Reshaping an antibody Fv against a Veillonella DUF739 family protein

An arginine on one helix of the target, a DUF739 family protein from Veillonella sp., met a cluster of acidic antibody side chains. Nearby lay a tyrosine-rich helical surface and lysine-bearing loops. All structures and outcomes here came from computer prediction, and none was measured in an assay.

Target sequence: MRIKFAISWTYLFGGGDLLYNLIQKKGLKLSFIANKLGITRYSLYNKLEGKTEFKASEIKVLIELLSLKAKDVIKIFFT

Starting Fv: VH: QVQLQESGPGLVAPSQSLSITCTVSGFSITYVDMNWVRQPPGKGLEWLGMIEDDDDTYYNSALKSRLSISKDNSKSQVFLKMNSLHTDDTARYYCARQFILSLRYWGQGTTLTVSS VL: DIVLTQSPASLSASVGETVTITCRASGNIDDYLAWYQQKQGKSPQLLVYSASRLADGVPSRFSGSGSGTQYSLKINSLQPEDFGSYYCQHGYNYPWTFGGGTKLEIK

Folding the sequences together gives this model.
């Protein structure tokens, strides 16, 4: 419950912008990210905007693809 | 550092085709979605279409049969082609780099006049 | 296609006044709304995205609000450089569309 609330709250206040910018900086296509998550392009935009939450399995994939450290995960998903 | 610059023919006769090139610098179009927007003189903005980082395209519903958007990642260029021009196509044409679901960086635009 | 209706089409205001421009969508757009400023002879510039988030470098006197089908752009303490045209745009689905624009003139 707390983790879901924190993830939703972080996205409302800018976590999605940070993740979007990091994907661009890492040189990954959004089409590639959406494919790896098994979701549509617009579903990915909804998650980046904070309208829908990332599942724990999706966060795990993003950690691997973006080489996120614990600090990054907290900053992106839990602040 | 991010720059977009449109170049096109300036003046074209009715029934001919338009080809406009957007040349970018300071970023790679390989990893971003690119959009085209036009503005007739004294009128508002009209979204024309976009190309995604994987080359999928979406177009303005009213113009779809006449539009084609493509790109060449190695040349840092995005292309707009429009067929069967008529005088109502007279406008300033912009390319723009997408940021999430908005348009963050715009070129200065290039004017097309469709006149006999 | 979602139609965006802006109002007013034009307005005049004095420096220091507060103005509000509205954008009504023909269907729910879930806060996928952007606002742009266009000064005469210039390219549009992003002011607000996701309904209420200011783009980098935009003065805090600009603010966006709204939800569902009803959205507003507010400009507090109007400055001379704020005159020009303002457009809303939705990104809820394809095709994207712009509102018809609002021309803001400074008295």
């Amino acid at each position: 419950m707390r983790i879901k609330f924190a993830i939703s709250w972080t996205y409302l206040f800018g976590g999605g912008d940070l993740l979007y910018n990091l994907i661009q900086k890492k040189g990954l296509k959004l089409s590639f990210i959406a494919n790896k998550l098994g979701i549509t392009r617009y579903s990915l935009y909804n998650k980046l905007e904070g309208k829908t939450e990332f599942k724990a399995s999706e966060i795990k994939v993003l950690i691997e693809l973006l080489s996120l450290k614990a600090k990054d995960v907290i900053k992106i998903f839990f602040t | 550092q991010v720059q977009l610059q449109e170049s096109g023919p300036g003046l074209v006769a009715p029934s001919q085709s338009l080809s406009i090139t957007c040349t970018v610098s300071g970023f790679s179009i390989t990893y971003v979605d690119m959009n085209w927007v036009r503005q007739p003189p004294g009128k508002g903005l009209e979204w024309l279409g976009m190309i995604e980082d994987d080359d999928d395209t979406y177009y303005n519903s009213a113009l779809k049969s006449r539009l084609s958007i493509s790109k060449d990642n190695s040349k840092s260029q995005v292309f707009l082609k429009m067929n069967s021009l008529h005088t109502d196509d007279t406008a300033r044409y912009y390319c723009a780099r997408q940021f999430i679901l908005s348009l963050r960086y715009w070129g200065q635009g290039t004017t097309l006049t469709v006149s006999s | 296609d979602i139609v965006l209706t802006q109002s007013p089409a034009s307005l005049s205001a004095s420096v220091g006044e507060t103005v509000t421009i509205t954008c009504r969508a023909s269907g729910n757009i879930d806060d996928y709304l952007a606002w742009y400023q266009q000064k005469q002879g210039k390219s549009p510039q992003l002011l607000v995205y996701s309904a209420s988030r200011l783009a980098d470098g935009v003065p805090s006197r600009f603010s966006g609000s709204g939800s569902g089908t009803q959205y507003s752009l507010k400009i507090n303490s109007l400055q001379p450089e704020d005159f020009g045209s303002y457009y809303c745009q939705h990104g809820y689905n394809y095709p994207w569309t712009f509102g018809g624009g609002t021309k803001l003139e400074i008295k």

Binder residues carry the prefix VH or VL, and all others belong to the target. Numbering is sequential along each chain and follows no antibody scheme.

The first step changed VH Glu52 to Phe in CDR-H2, where the glutamate packed against Arg41 and formed a salt bridge with it. Swapped into the starting design, the change did not appreciably alter predicted binding. The ring still lay against Arg41, while VH Asp54 picked up a salt bridge to it, perhaps compensating for the lost charge. The starting design was kept.

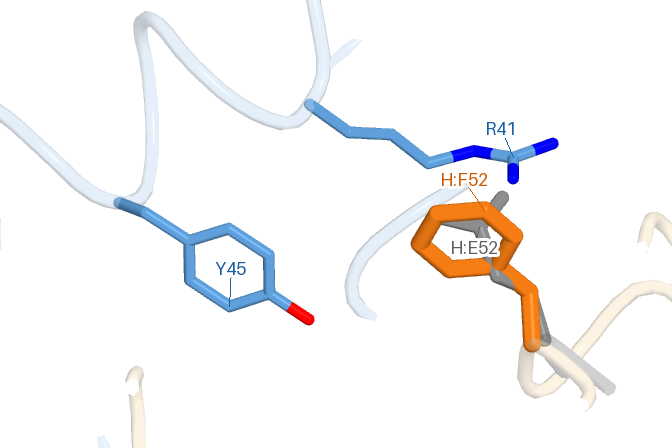
VH Glu52 to Phe beside Arg41 and Tyr45, with the old side chain gray, the new one orange and target residues blue. Dashes in these pictures mark polar contacts in a single prediction; the description keeps to bonds found in a majority of the models.

The next step combined VH Glu52 to Asp with VL Arg53 to Tyr. The glutamate paired with Arg41, and the CDR-L2 arginine formed a salt bridge with Asp17 and a hydrogen bond to the Tyr11 backbone. With both in the binder, predicted affinity fell, and no reliable pose emerged. A shorter acid and a lost positive charge could each have weakened an ion pair.

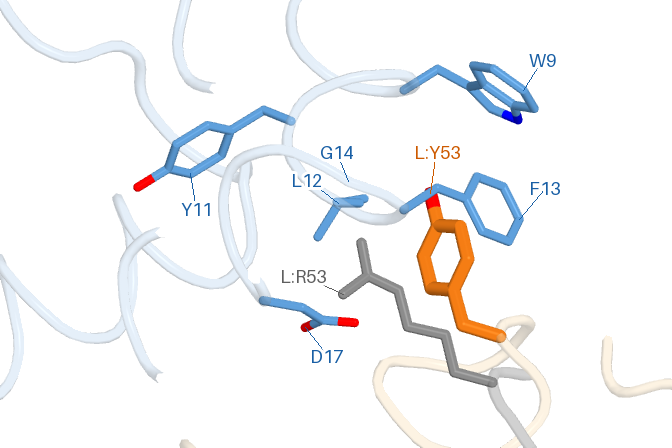
VL Arg53 to Tyr, near Tyr11 and Asp17.

Then came VH Tyr31 to Arg in CDR-H1. The tyrosine rested on Gly27, Leu28 and Lys29, and its backbone hydrogen-bonded to Gln24. In the model, the variant looked like a worse binder than the best design so far and could not be placed with confidence. A positive charge beside Lys29 was probably a poor substitute for a ring covering this loop.

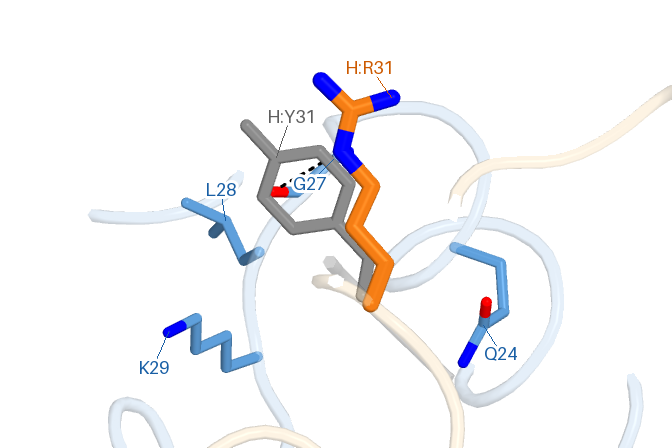
VH Tyr31 to Arg, with Gln24, Gly27, Leu28 and Lys29.

VL Tyr32 to Arg was tried with VL Ser50 to Asp. The tyrosine hydrogen-bonded to Asn46 and packed against Glu49 and Lys51, while the serine hydrogen-bonded to Glu49. Computed affinity declined from the best design so far, and the pose was uncertain. Either change could have brought like charges together, the arginine near Lys51 or the aspartate near Glu49.

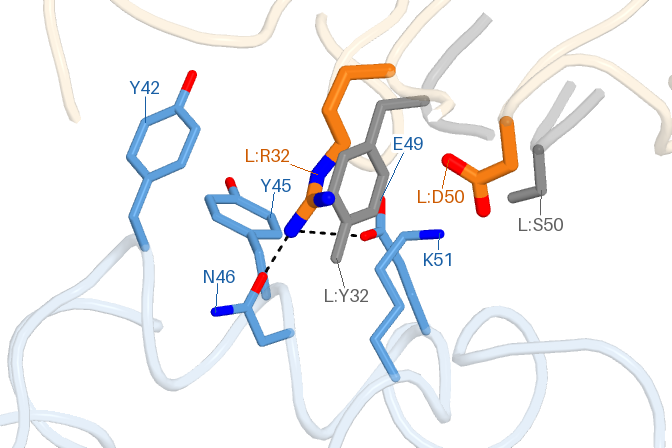
VL Tyr32 to Arg and VL Ser50 to Asp, near Asn46, Glu49 and Lys51.

Another step paired VH Asp53 to Glu with VL Tyr94 to Leu. The CDR-H2 aspartate touched Lys29, hydrogen-bonded to the Leu30 and Ser31 backbone and the Ser31 side chain, and formed a salt bridge with Arg41. The CDR-L3 tyrosine leaned on Tyr42. Together the changes impaired predicted binding, leaving no trustworthy pose. The longer acid may have overshot its partners, though the lost ring could also have mattered.

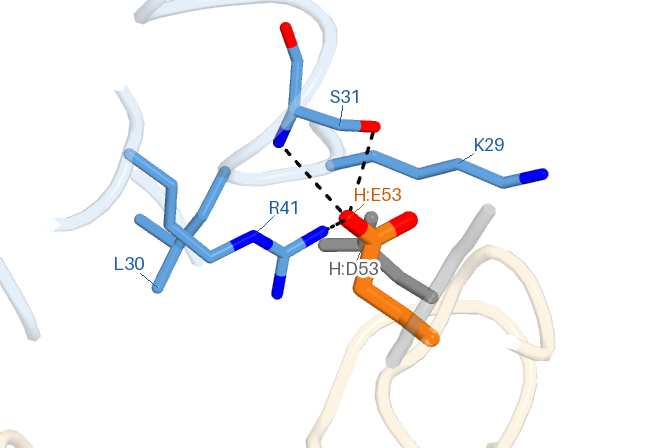
VH Asp53 to Glu, with Lys29, Leu30, Ser31 and Arg41.

VH Asp53 to Asn probed the same hydrogen bonds and salt bridge on its own. When asparagine went into the binder, modelled affinity dropped, and the placement was unreliable. Asparagine has nearly the shape of aspartate but trades a charged oxygen for a hydrogen-bond donor, so this spot probably favored a carboxylate that could accept bonds from the backbone.

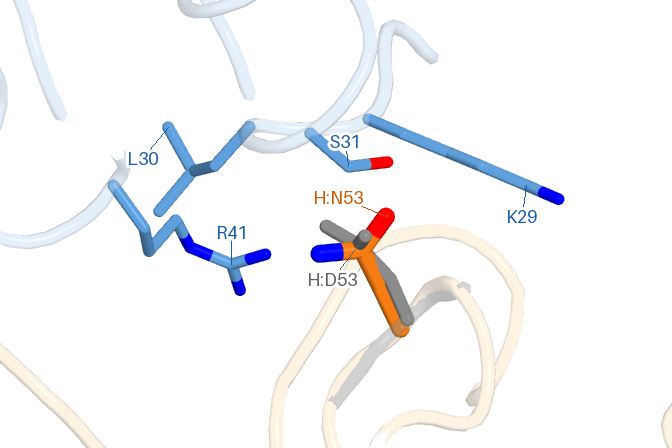
VH Asp53 to Asn, laid onto the earlier design's pose, near Lys29, Leu30, Ser31 and Arg41.

VH Glu52 to Phe returned alongside VH Phe99 to Thr. The glutamate paired with Arg41, and the CDR-H3 phenylalanine packed against Tyr20. This variant looked like a better binder in the prediction, and both changes were carried forward. Each new residue touched the same partner as its predecessor. The salt bridges to Arg41 passed from VH Asp33 and VH Asp53 to VH Asp54 and VH Asp56, and VH Ile100 reached Leu48. Because VH Phe52 alone had been neutral, the threonine appeared to make the difference, at least in its company, perhaps by letting the loop settle more closely.

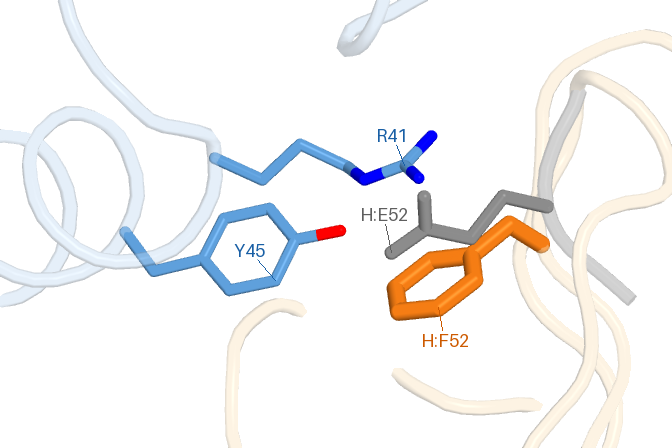
VH Glu52 to Phe, with Arg41 and Tyr45.

Next, VH Ile100 to Gly accompanied VL Tyr92 to Leu. The isoleucine sat among Tyr20, Tyr45, Leu48 and Glu49, whereas the CDR-L3 tyrosine only grazed Tyr42. Predicted affinity slipped below that of the best design so far, with no dependable pose. Emptying a largely hydrophobic pocket was the likelier cause, although neither change was tested alone.

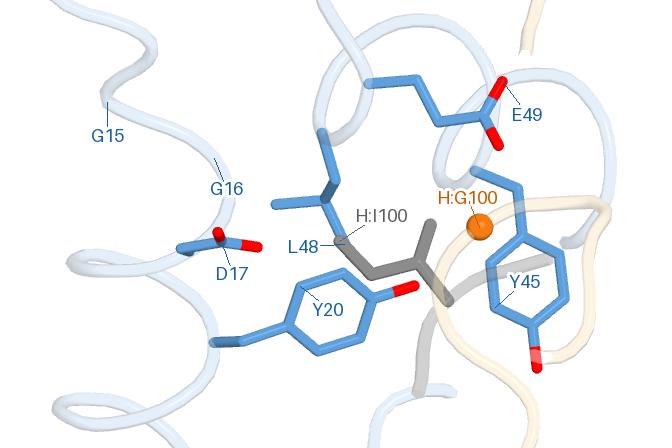
VH Ile100 to Gly, among Tyr20, Tyr45, Leu48 and Glu49.

VH Gln98 to Val altered a CDR-H3 residue that had initially hydrogen-bonded to Tyr20 and Tyr45 but now only brushed them. Swapped into the best design so far, it severely impaired predicted binding, and the model found no convincing placement. Such light contacts did not explain the loss. The glutamine may have supported a loop shape that branched valine could not.

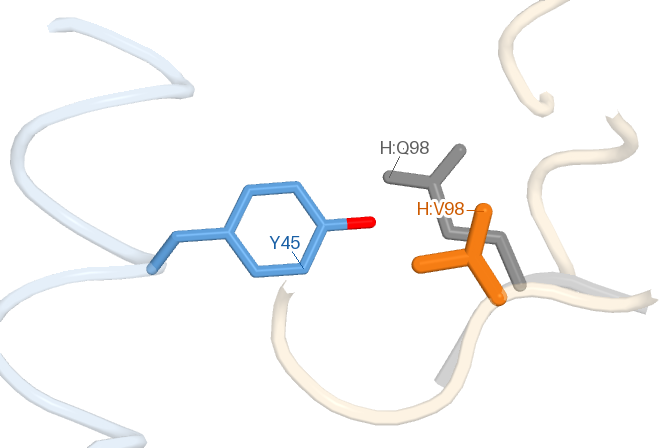
VH Gln98 to Val, near Tyr45.

Further along CDR-H3 came VH Leu101 to Phe. The leucine packed against Tyr42, Tyr45 and Glu49. With phenylalanine in the binder, predicted affinity rose, and the change was kept. The ring preserved those contacts and extended to Asn46. A broader, flat side chain probably filled this tyrosine-lined patch more completely.

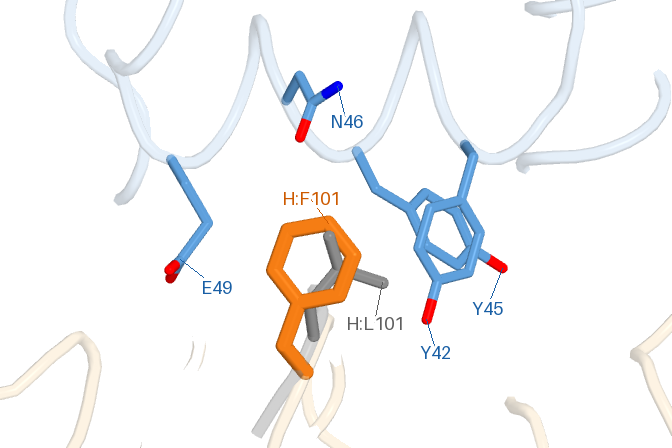
VH Leu101 to Phe, with Tyr42, Tyr45, Asn46 and Glu49.

VH Tyr31 to Val was then combined with VH Phe52 to Leu. The tyrosine covered Gly27, Leu28 and Lys29, and the phenylalanine lay against Arg41. The variant looked like a weaker binder in the model. Both smaller residues kept the same partners, but VH Asp33 replaced VH Asp56 in pairing with Arg41, and VH Phe101 and VL Tyr32 no longer packed against Asn46. New hydrogen bonds to Lys29 and Asp17 did not make up the deficit. One or both rings may have offered surface that aliphatic side chains could not match.

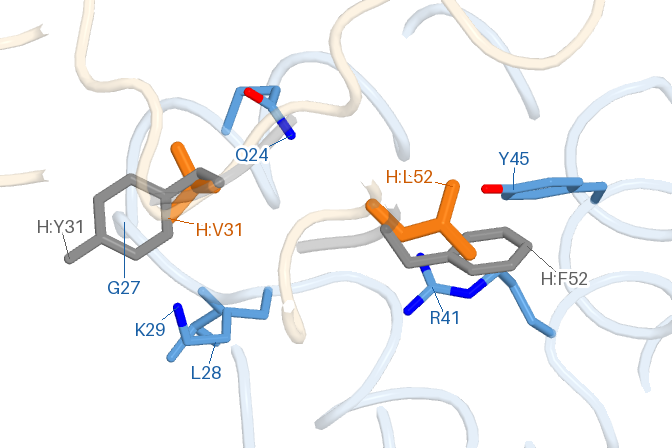
VH Tyr31 to Val and VH Phe52 to Leu, near Gly27, Leu28, Lys29 and Arg41.

The following step changed VH Ile100 to Leu, in the pocket formed by Tyr20, Tyr45, Leu48 and Glu49. Computed affinity showed a large improvement over the best design so far, and the leucine was carried forward. It touched the same residues, but the contacts around Tyr42 shifted. VL Tyr32 and the VL Tyr92 backbone took over from VL Gly91, VL Tyr94 and VL Trp96. Leucine branches farther from the backbone than isoleucine, which may have improved the fit, though the contacts alone did not explain so large a gain.

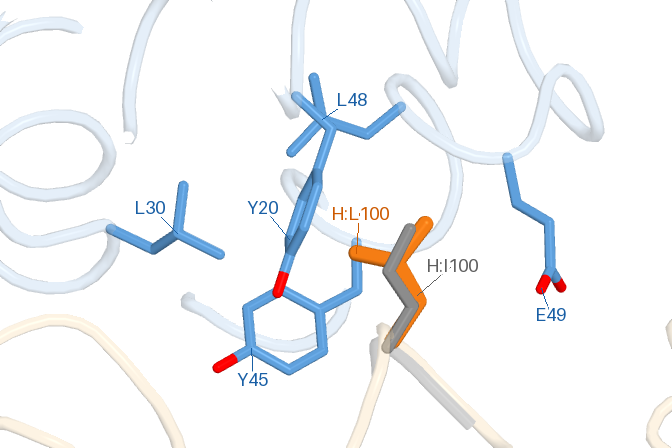
VH Ile100 to Leu, among Tyr20, Leu30, Tyr45, Leu48 and Glu49.

VH Phe101 to Arg replaced the ring lying against Tyr42, Tyr45, Asn46 and Glu49. Introduced into the best design so far, it sharply impaired predicted binding. The arginine did form a salt bridge with Glu49 and a hydrogen bond to Asn46, but VL Tyr32 lost its hold on Tyr42 and its packing against Asn46. The new polar bonds probably could not repay the cost of burying a charge and disturbing the aromatic cluster.

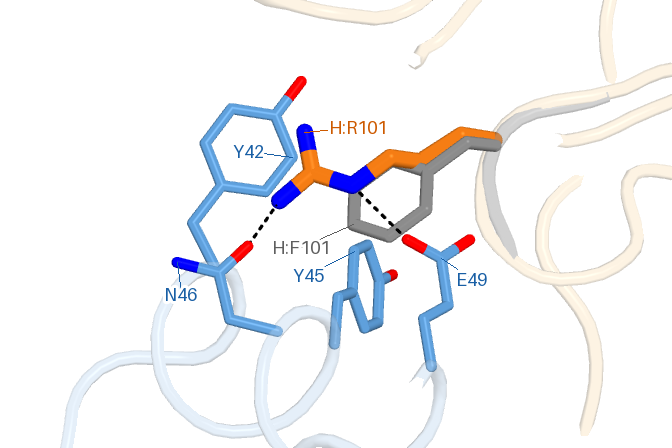
VH Phe101 to Arg, with the old binder laid onto the new pose, near Tyr42, Tyr45, Asn46 and Glu49.

In CDR-L1, VL Asp31 to Tyr changed a residue that had begun in a salt bridge with Lys51 but now scarcely reached it. With tyrosine in place, expected affinity fell. The ring made just as little contact, while VL Gly91 and VL Trp96 again bonded to Tyr42 in place of VL Tyr32 and VL Tyr92. The aspartate may have helped by attracting Lys51 from a distance or by positioning its own loop.

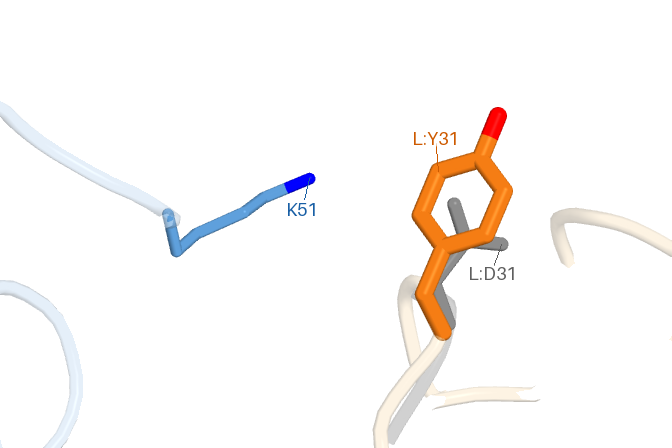
VL Asp31 to Tyr, near Lys51.

VH Phe101 to Gly removed the side chain packed against Tyr42, Tyr45, Asn46 and Glu49. The variant was predicted to be a far worse binder and had no credible pose. Glycine presumably left a cavity and loosened the loop. Along with the leucine and arginine results, this suggested a need for uncharged bulk here.

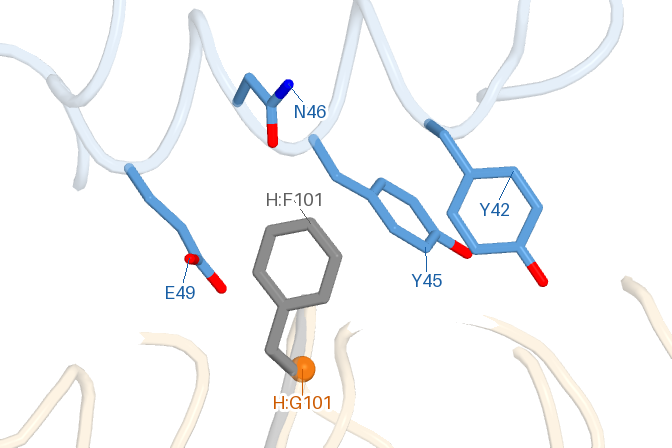
VH Phe101 to Gly, with Tyr42, Tyr45, Asn46 and Glu49.

VH Val32 to Ile was paired with VH Asp53 to Glu. The CDR-H1 valine skimmed Tyr20 and Gln24, while the aspartate hydrogen-bonded to Ser31 and the backbone from Lys29 to Ser31. Modelled affinity declined from the best design so far. The isoleucine packed against Gln24, and the glutamate kept a bond to Ser31 and gained a salt bridge with Arg41, but the backbone bonds vanished. Their loss was a plausible cause, although the isoleucine may have contributed.

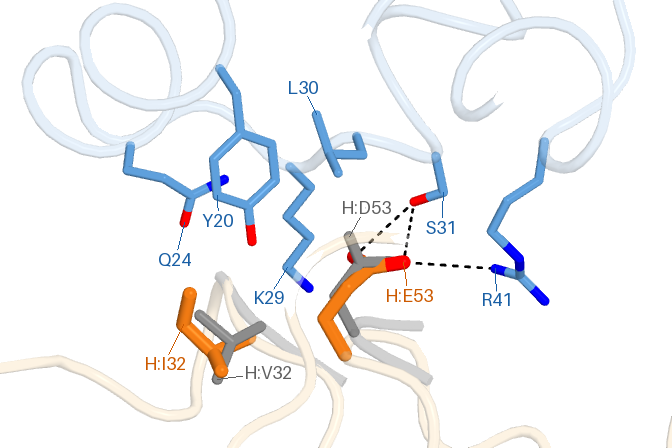
VH Asp53 to Glu and VH Val32 to Ile, near Gln24, Lys29, Leu30, Ser31 and Arg41.

VH Asp53 to Tyr put a ring in place of the aspartate bonded along Lys29, Leu30 and Ser31. Swapped in, it weakened predicted binding. The Fv adopted a different pose, with the tyrosine against Asn21 and Lys25. As with asparagine and glutamate, the replacement probably could not reproduce the fit of a short carboxylate.

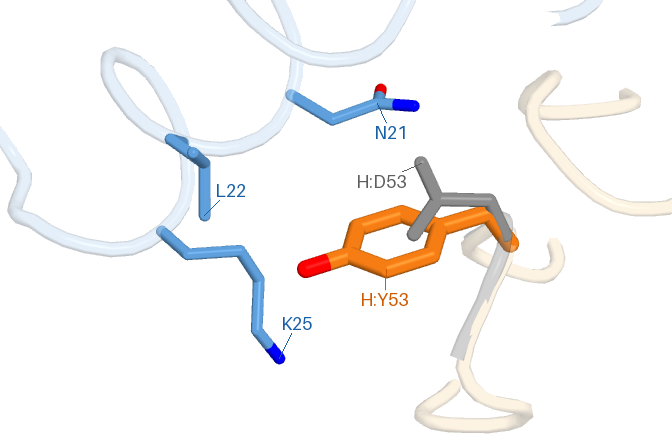
VH Asp53 to Tyr, with the old binder laid onto the new pose, near Asn21, Leu22 and Lys25.

The best design overall carried VH Glu52 to Phe, VH Phe99 to Thr, VH Ile100 to Leu and VH Leu101 to Phe, with VL unchanged. It was predicted to bind far better than the start, and its interface was modelled with confidence.

Final Fv: VH: QVQLQESGPGLVAPSQSLSITCTVSGFSITYVDMNWVRQPPGKGLEWLGMIFDDDDTYYNSALKSRLSISKDNSKSQVFLKMNSLHTDDTARYYCARQTLFSLRYWGQGTTLTVSS VL: DIVLTQSPASLSASVGETVTITCRASGNIDDYLAWYQQKQGKSPQLLVYSASRLADGVPSRFSGSGSGTQYSLKINSLQPEDFGSYYCQHGYNYPWTFGGGTKLEIK

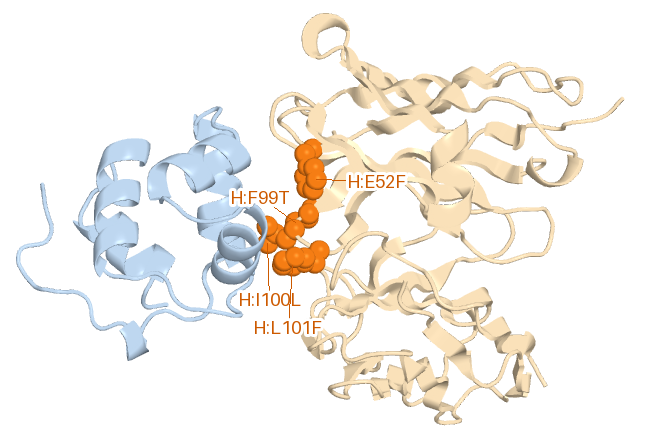
The final complex, with the target pale blue, the binder pale orange and side chains that differ from the start as orange spheres.

For this target, the predictions favored a well-fitted hydrophobic CDR-H3: VH Leu100 among Tyr20, Tyr45, Leu48 and Glu49, VH Phe101 against Tyr42, Tyr45 and Asn46, and the smaller VH Thr99 beside Tyr20. They also favored keeping VH Gln98 and VL Asp31 despite their faint contacts. Around this core, the preferred design used VH Asp53 to bond with the backbone from Lys29 to Ser31, and met Arg41 with the ring of VH Phe52 and the charges of VH Asp54 and VH Asp56. VH Tyr31 covered the Gly27 to Lys29 loop, and VL Tyr32 engaged Tyr42, Asn46 and Lys51. The predictions argued against glycine in the hydrophobic core, arginine in place of VH Tyr31 or VH Phe101, and every tested replacement of VH Asp53, even when a change added a salt bridge.